# Reading mutations in a nanobody designed against a ribonuclease

Target, a bacterial ribonuclease: MPNRTHLQPAYRGRPGEGANSTLPDASVASSAQSSTTDLRAPSGMPVVLAQDLPPEAQETIDLIHQGGPFPFSKDGSTFQNREGLLPAESMGYYAEYTVITPGSSDRGARRIVAGAKGELYYTADHYASFSWVEE

Starting nanobody: EVQLVESGGGLVQAGGSLRLSCAASGFTDNNKPMYWYRQAPGKQRVVVASISPSGNTYYSNSVKGRFTISRDNAKNTVYLQMNSLKPEDTAVYYCAREVDDDPDDALHWGQGTQVTVSS

The site is mostly loops. Along one target stretch, Phe70 to Lys74, sit binder residues Pro33, Tyr35, Ser50, Tyr58 and Glu98. A second, Ile100 to Arg107, meets the nanobody's framework and CDR3 loop, where Asp105 forms salt bridges with target Lys74 and Arg107.

All structures and outcomes here are computed predictions rather than measurements. Numbering runs sequentially along each chain, without an antibody scheme, and "the parent" means the best design so far.

## 1. Y58W

Would Y58W strengthen the binder's grip on the target?

Result: Yes, the predicted grip is far stronger. In CDR2, Tyr58 rests against target Phe70 and Pro71. Tryptophan keeps both contacts and also reaches target Ile100, so its larger ring probably buries more of this hydrophobic patch. This design becomes the parent.

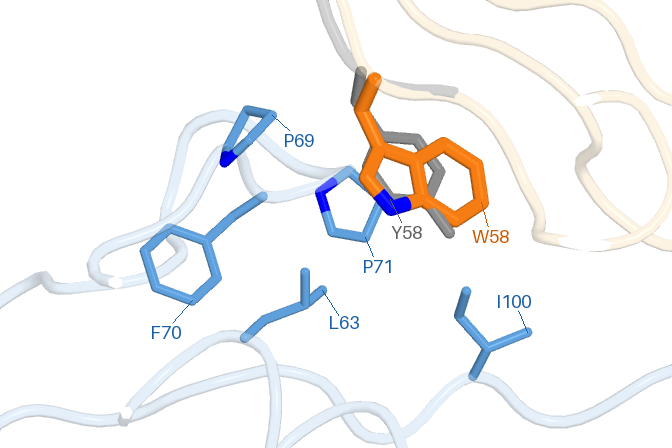
Y58W, with the old side chain gray, the new one orange, and target residues including Phe70, Pro71 and Ile100 blue. In every panel, a dashed line is a polar contact in that particular model; the text follows the consensus of the predictions, so the two can differ.

## 2. S50M/D105E

Does S50M/D105E make the nanobody a weaker binder?

Result: Yes, it is predicted to be much weaker. In CDR2, Met50 touches target Pro71 but loses serine's hydrogen bond to that backbone. Binder Glu105 keeps the salt bridge to target Arg107, while trading the one to Lys74 for hydrogen bonds with Ser73 and the Lys74 backbone. Either loss could matter, and the parent stays.

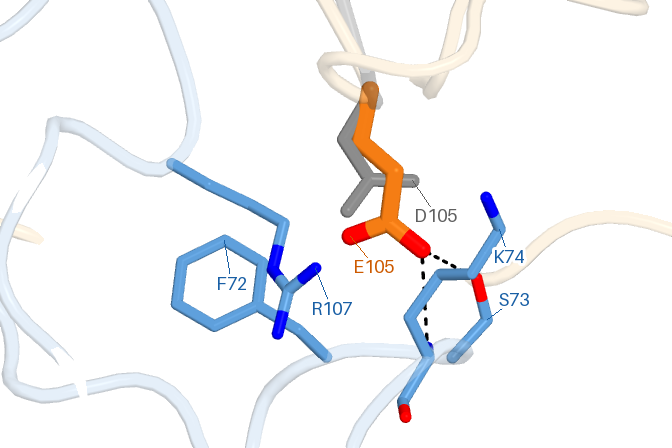
D105E beside target Ser73, Lys74 and Arg107.

## 3. E98Q/D104W/D105W

True or false: with E98Q/D104W/D105W, the design no longer binds as well as the parent.

Result: True, modelled binding is far poorer. In the parent's CDR3, Glu98 hydrogen-bonds to target Ser73, Asp104 grazes target Asp106, and Asp105 pairs with two basic residues. Losing charge and adding bulk may disrupt this arrangement, but the new design cannot be placed reliably and is dropped.

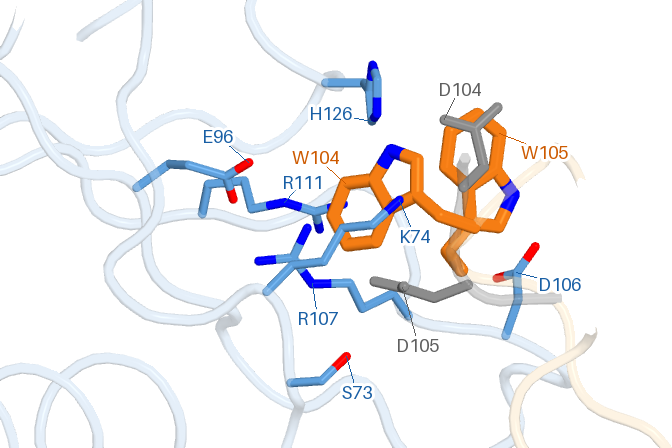
D104W and D105W laid onto the parent's pose, near target Lys74, Asp106 and Arg107.

## 4. P33L

Would P33L give a stronger or a weaker candidate?

Result: Weaker, the prediction suggests, so proline stays. This CDR1 position touches target Ser73 with either residue, but the binder shifts and its Val46 loses contact with target Pro102. Leucine's shape may seat the loop less well.

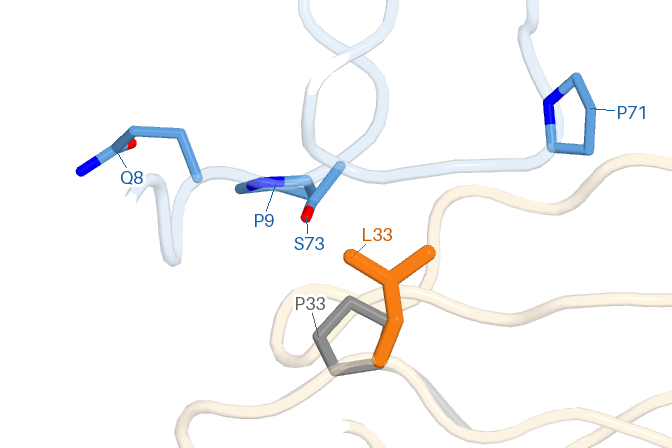
P33L near target Pro71 and Ser73, with the parent laid onto the new pose.

## 5. D102P/D104S

Before D102P/D104S goes on an order sheet, does it hurt binding?

Result: No, it is predicted to help. In CDR3, position 102 gives up a faint contact with target Lys74, while position 104 goes from grazing target Asp106 to a backbone hydrogen bond with Lys74. Binder Trp109 gains a hydrogen bond to the target's Ser105 backbone, though binder Asp105 stops packing against Lys74. The loop may settle better with fewer acidic groups or a stiffer backbone. Both mutations carry forward.

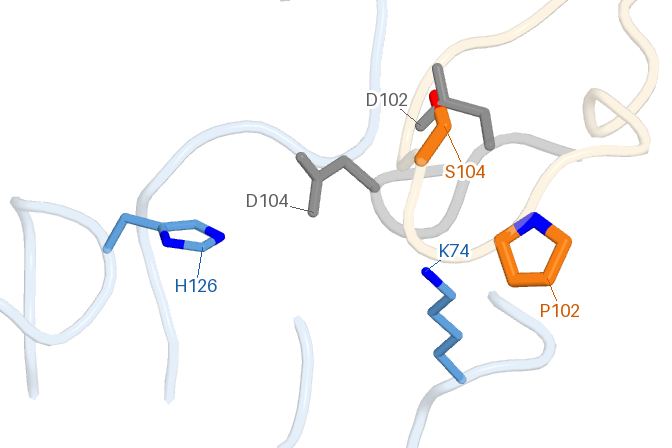
D102P and D104S with target Lys74 and His126.

## 6. Y35H/S104I/L107F

Would Y35H/S104I/L107F tighten the binder's hold?

Result: No, the computed hold is far weaker. In CDR1, His35 still meets target Phe72, though with a smaller, more polar ring. Binder Ile104 loses the backbone hydrogen bond to target Lys74. These changes may outweigh the gains: binder Phe107 adds target Phe72 and Ser105 to leucine's contact with Asp106, and new hydrogen bonds appear nearby. None of the mutations is kept.

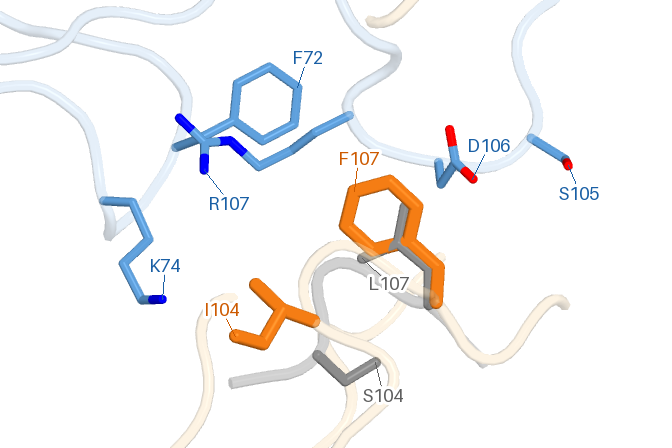
L107F and S104I near target Phe72, Lys74, Ser105 and Asp106.

## 7. S50K/T57N

Does S50K/T57N weaken the binder?

Result: Yes, predicted binding falls sharply. In the parent, Ser50 hydrogen-bonds to the target's Pro71 backbone and Thr57 only brushes target Pro69. Lysine may be too long for serine's place, but no dependable pose emerges to show it. The parent stands.

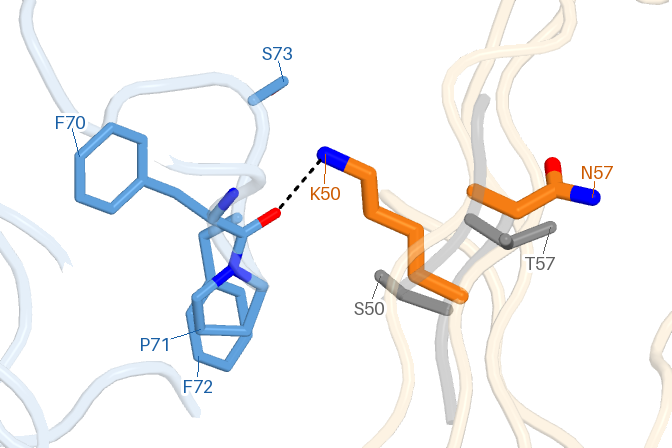
S50K and T57N with target Phe70, Pro71 and Phe72.

## 8. P33W/A106G/L107F

True or false: with P33W/A106G/L107F, binding falls short of the parent's.

Result: False; it is predicted to be far better. Binder Trp33 extends proline's contact with target Ser73 to Pro71 and Phe72. Binder Phe107 keeps target Asp106 and adds Phe72, while Gly106, like alanine, only skims Asp106. Binder Asp105 also gains a backbone hydrogen bond with target Arg107. Aromatic packing or a more flexible CDR3 could contribute, and all three mutations enter the new parent.

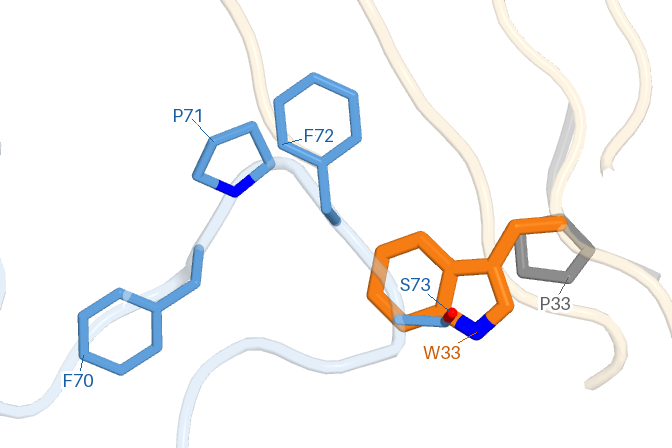
P33W beside target Pro71, Phe72 and Ser73.

## 9. S50N/S104T/F107V

Is the S50N/S104T/F107V design a stronger or a weaker candidate?

Result: Much weaker, by prediction, and it is set aside. In the parent, Ser104 now hardly meets target Lys74, whereas Ser50 bonds to target Pro71 and Phe107 lies against target Phe72 and Asp106. Disturbing those firmer contacts is a plausible cause, although the new pose is too uncertain to tell.

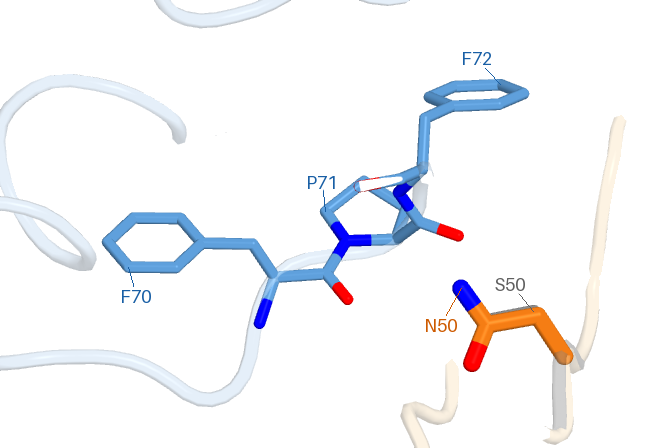
S50N laid onto the parent's pose, near target Phe70, Pro71 and Phe72.

## 10. D29F/E98P

Before anyone orders D29F/E98P, does it harm binding?

Result: Yes, modelled binding suffers badly. Binder position 29, in CDR1, makes no lasting contact either way, while Pro98 loses glutamate's hydrogen bond to target Ser73. Binder Trp33 also leaves target Pro71, and Trp109 loses its hydrogen bond to target Ser105. New contacts, including ones with target Pro15 and Glu17, apparently fail to compensate. The parent is retained.

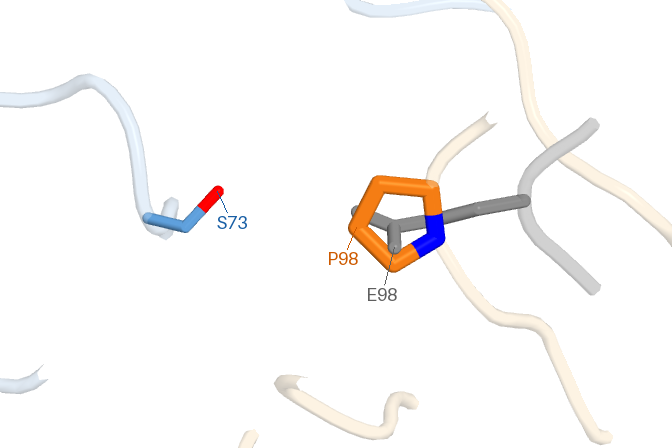
E98P beside target Ser73.

## 11. S50R/E98R

Would S50R/E98R give the binder a firmer grip?

Result: No, the expected grip is far weaker, and the parent stays. The replaced residues hydrogen-bond to the target's Pro71 backbone and Ser73, respectively. Two long, positive side chains may crowd this loop or repel nearby target Lys74, but without a trustworthy pose this is conjecture.

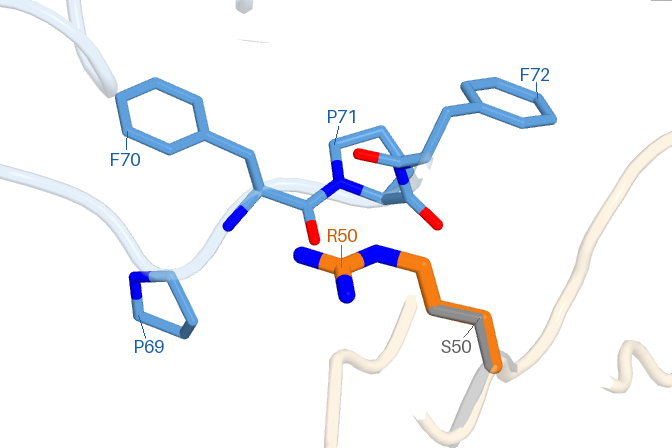
S50R laid onto the parent's pose, near target Pro69 through Phe72.

## 12. W33H

Does W33H make this a weaker binder?

Result: No, predicted binding is about unchanged. His33 keeps target Phe72 and Ser73 but loses Pro71, against which binder Ser50 now packs. A smaller ring seems sufficient, though with no clear gain the parent keeps tryptophan.

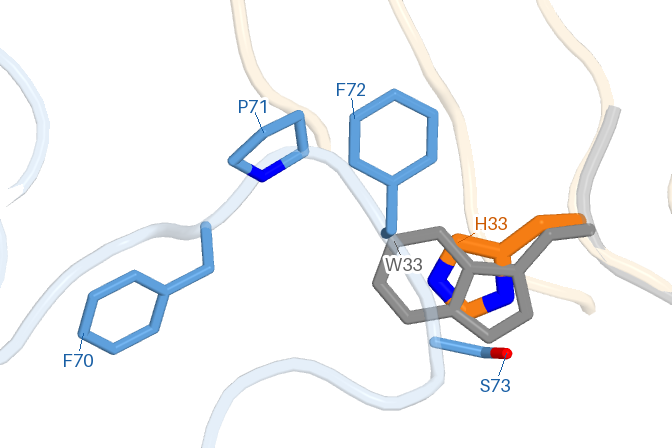
W33H beside target Pro71, Phe72 and Ser73.

## 13. W33N

True or false: with W33N, the design binds less well than the parent.

Result: False; it is predicted to bind about as well. Of tryptophan's target contacts, Asn33 retains only Ser73. Meanwhile binder Ser50 settles against target Pro71, and Glu98 gains a hydrogen bond to the Ser73 backbone, perhaps compensating. An aromatic ring thus appears dispensable here, although Trp33 stays in the parent.

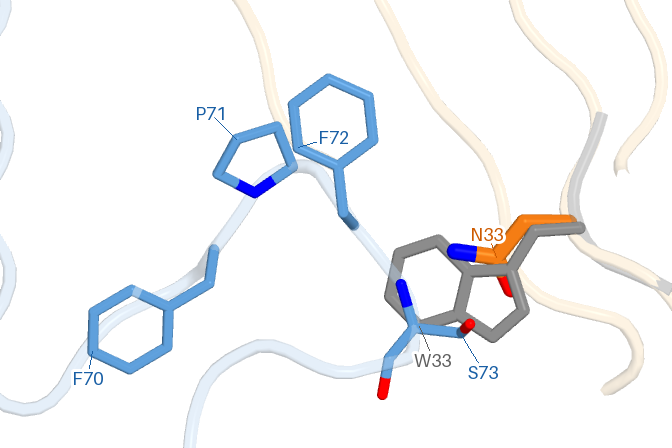
W33N with target Phe70 through Ser73.

## 14. Y35G/S50R/P103E

Would Y35G/S50R/P103E make a stronger or a weaker candidate?

Result: Far weaker, as modelled. The binder shifts, Gly35 loses tyrosine's packing against target Phe72, and Arg50 loses the hydrogen bond to target Pro71. Position 103, in CDR3, has no stable contact before or after. The lost contacts offer a likely explanation, and the design is discarded.

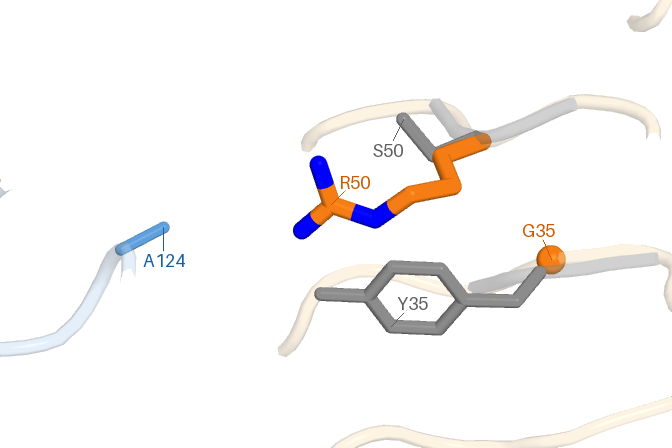
S50R and Y35G with target Ala124, the parent laid onto the new pose.

## 15. E98R/D105N/G106S

Before E98R/D105N/G106S is ordered, does it hurt binding?

Result: Yes, predicted binding suffers greatly. The binder adopts a different pose, in which Arg98 leaves target Ser73 and forms a salt bridge with Glu59. Binder Asn105 and Ser106 make only glancing contacts, and the parent's salt bridges from Asp105 to target Arg107 and Arg111 vanish. Removing acidic groups probably undermines the match to this basic surface. The parent stays.

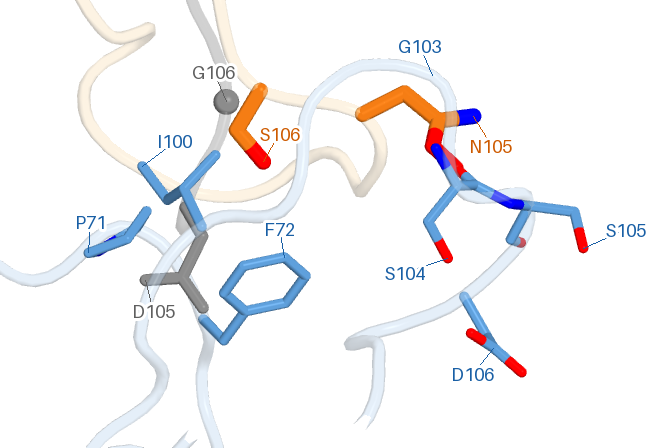
D105N and G106S near target Phe72, Ile100 and Asp106, with the parent laid onto the new pose.

## What the target favors

The best design is number 8, carrying P33W/Y58W/D102P/D104S/A106G/L107F. It is predicted to bind far better than the start, with a confidently modelled interface.

Its sequence: EVQLVESGGGLVQAGGSLRLSCAASGFTDNNKWMYWYRQAPGKQRVVVASISPSGNTWYSNSVKGRFTISRDNAKNTVYLQMNSLKPEDTAVYYCAREVDDPPSDGFHWGQGTQVTVSS

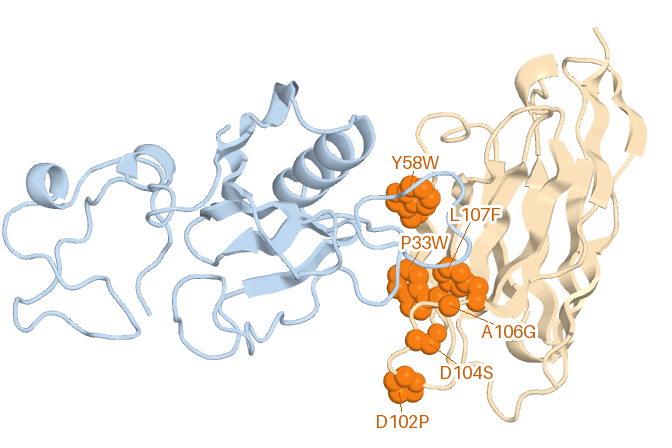
The final complex, with the target pale blue, the binder pale orange and side chains that differ from the start as orange spheres.

The predictions favor aromatic cover for the target's hydrophobic loop residues. Binder Trp58, the only gain isolated by a single mutation, spans target Pro69, Phe70, Pro71 and Ile100, while binder Tyr35 and Phe107 meet target Phe72. Binder position 33 is more tolerant: tryptophan, histidine and asparagine fare alike, though leucine does worse than proline in an earlier parent.

They also favor a small hydrogen-bonding serine at binder position 50, glutamate at 98 for target Ser73, and aspartate at 105 for target Arg107, Arg111 and His126. Framework residues Gln44, Arg45, Val47 and Trp109 complete the interface along target Ile100 to Ser105.

The changes to avoid appear to be enlarging binder Ser50, shrinking Tyr35, and replacing Glu98 or Asp105. Every design with such a change is predicted to bind far worse, though each carries other mutations, so the individual costs remain uncertain.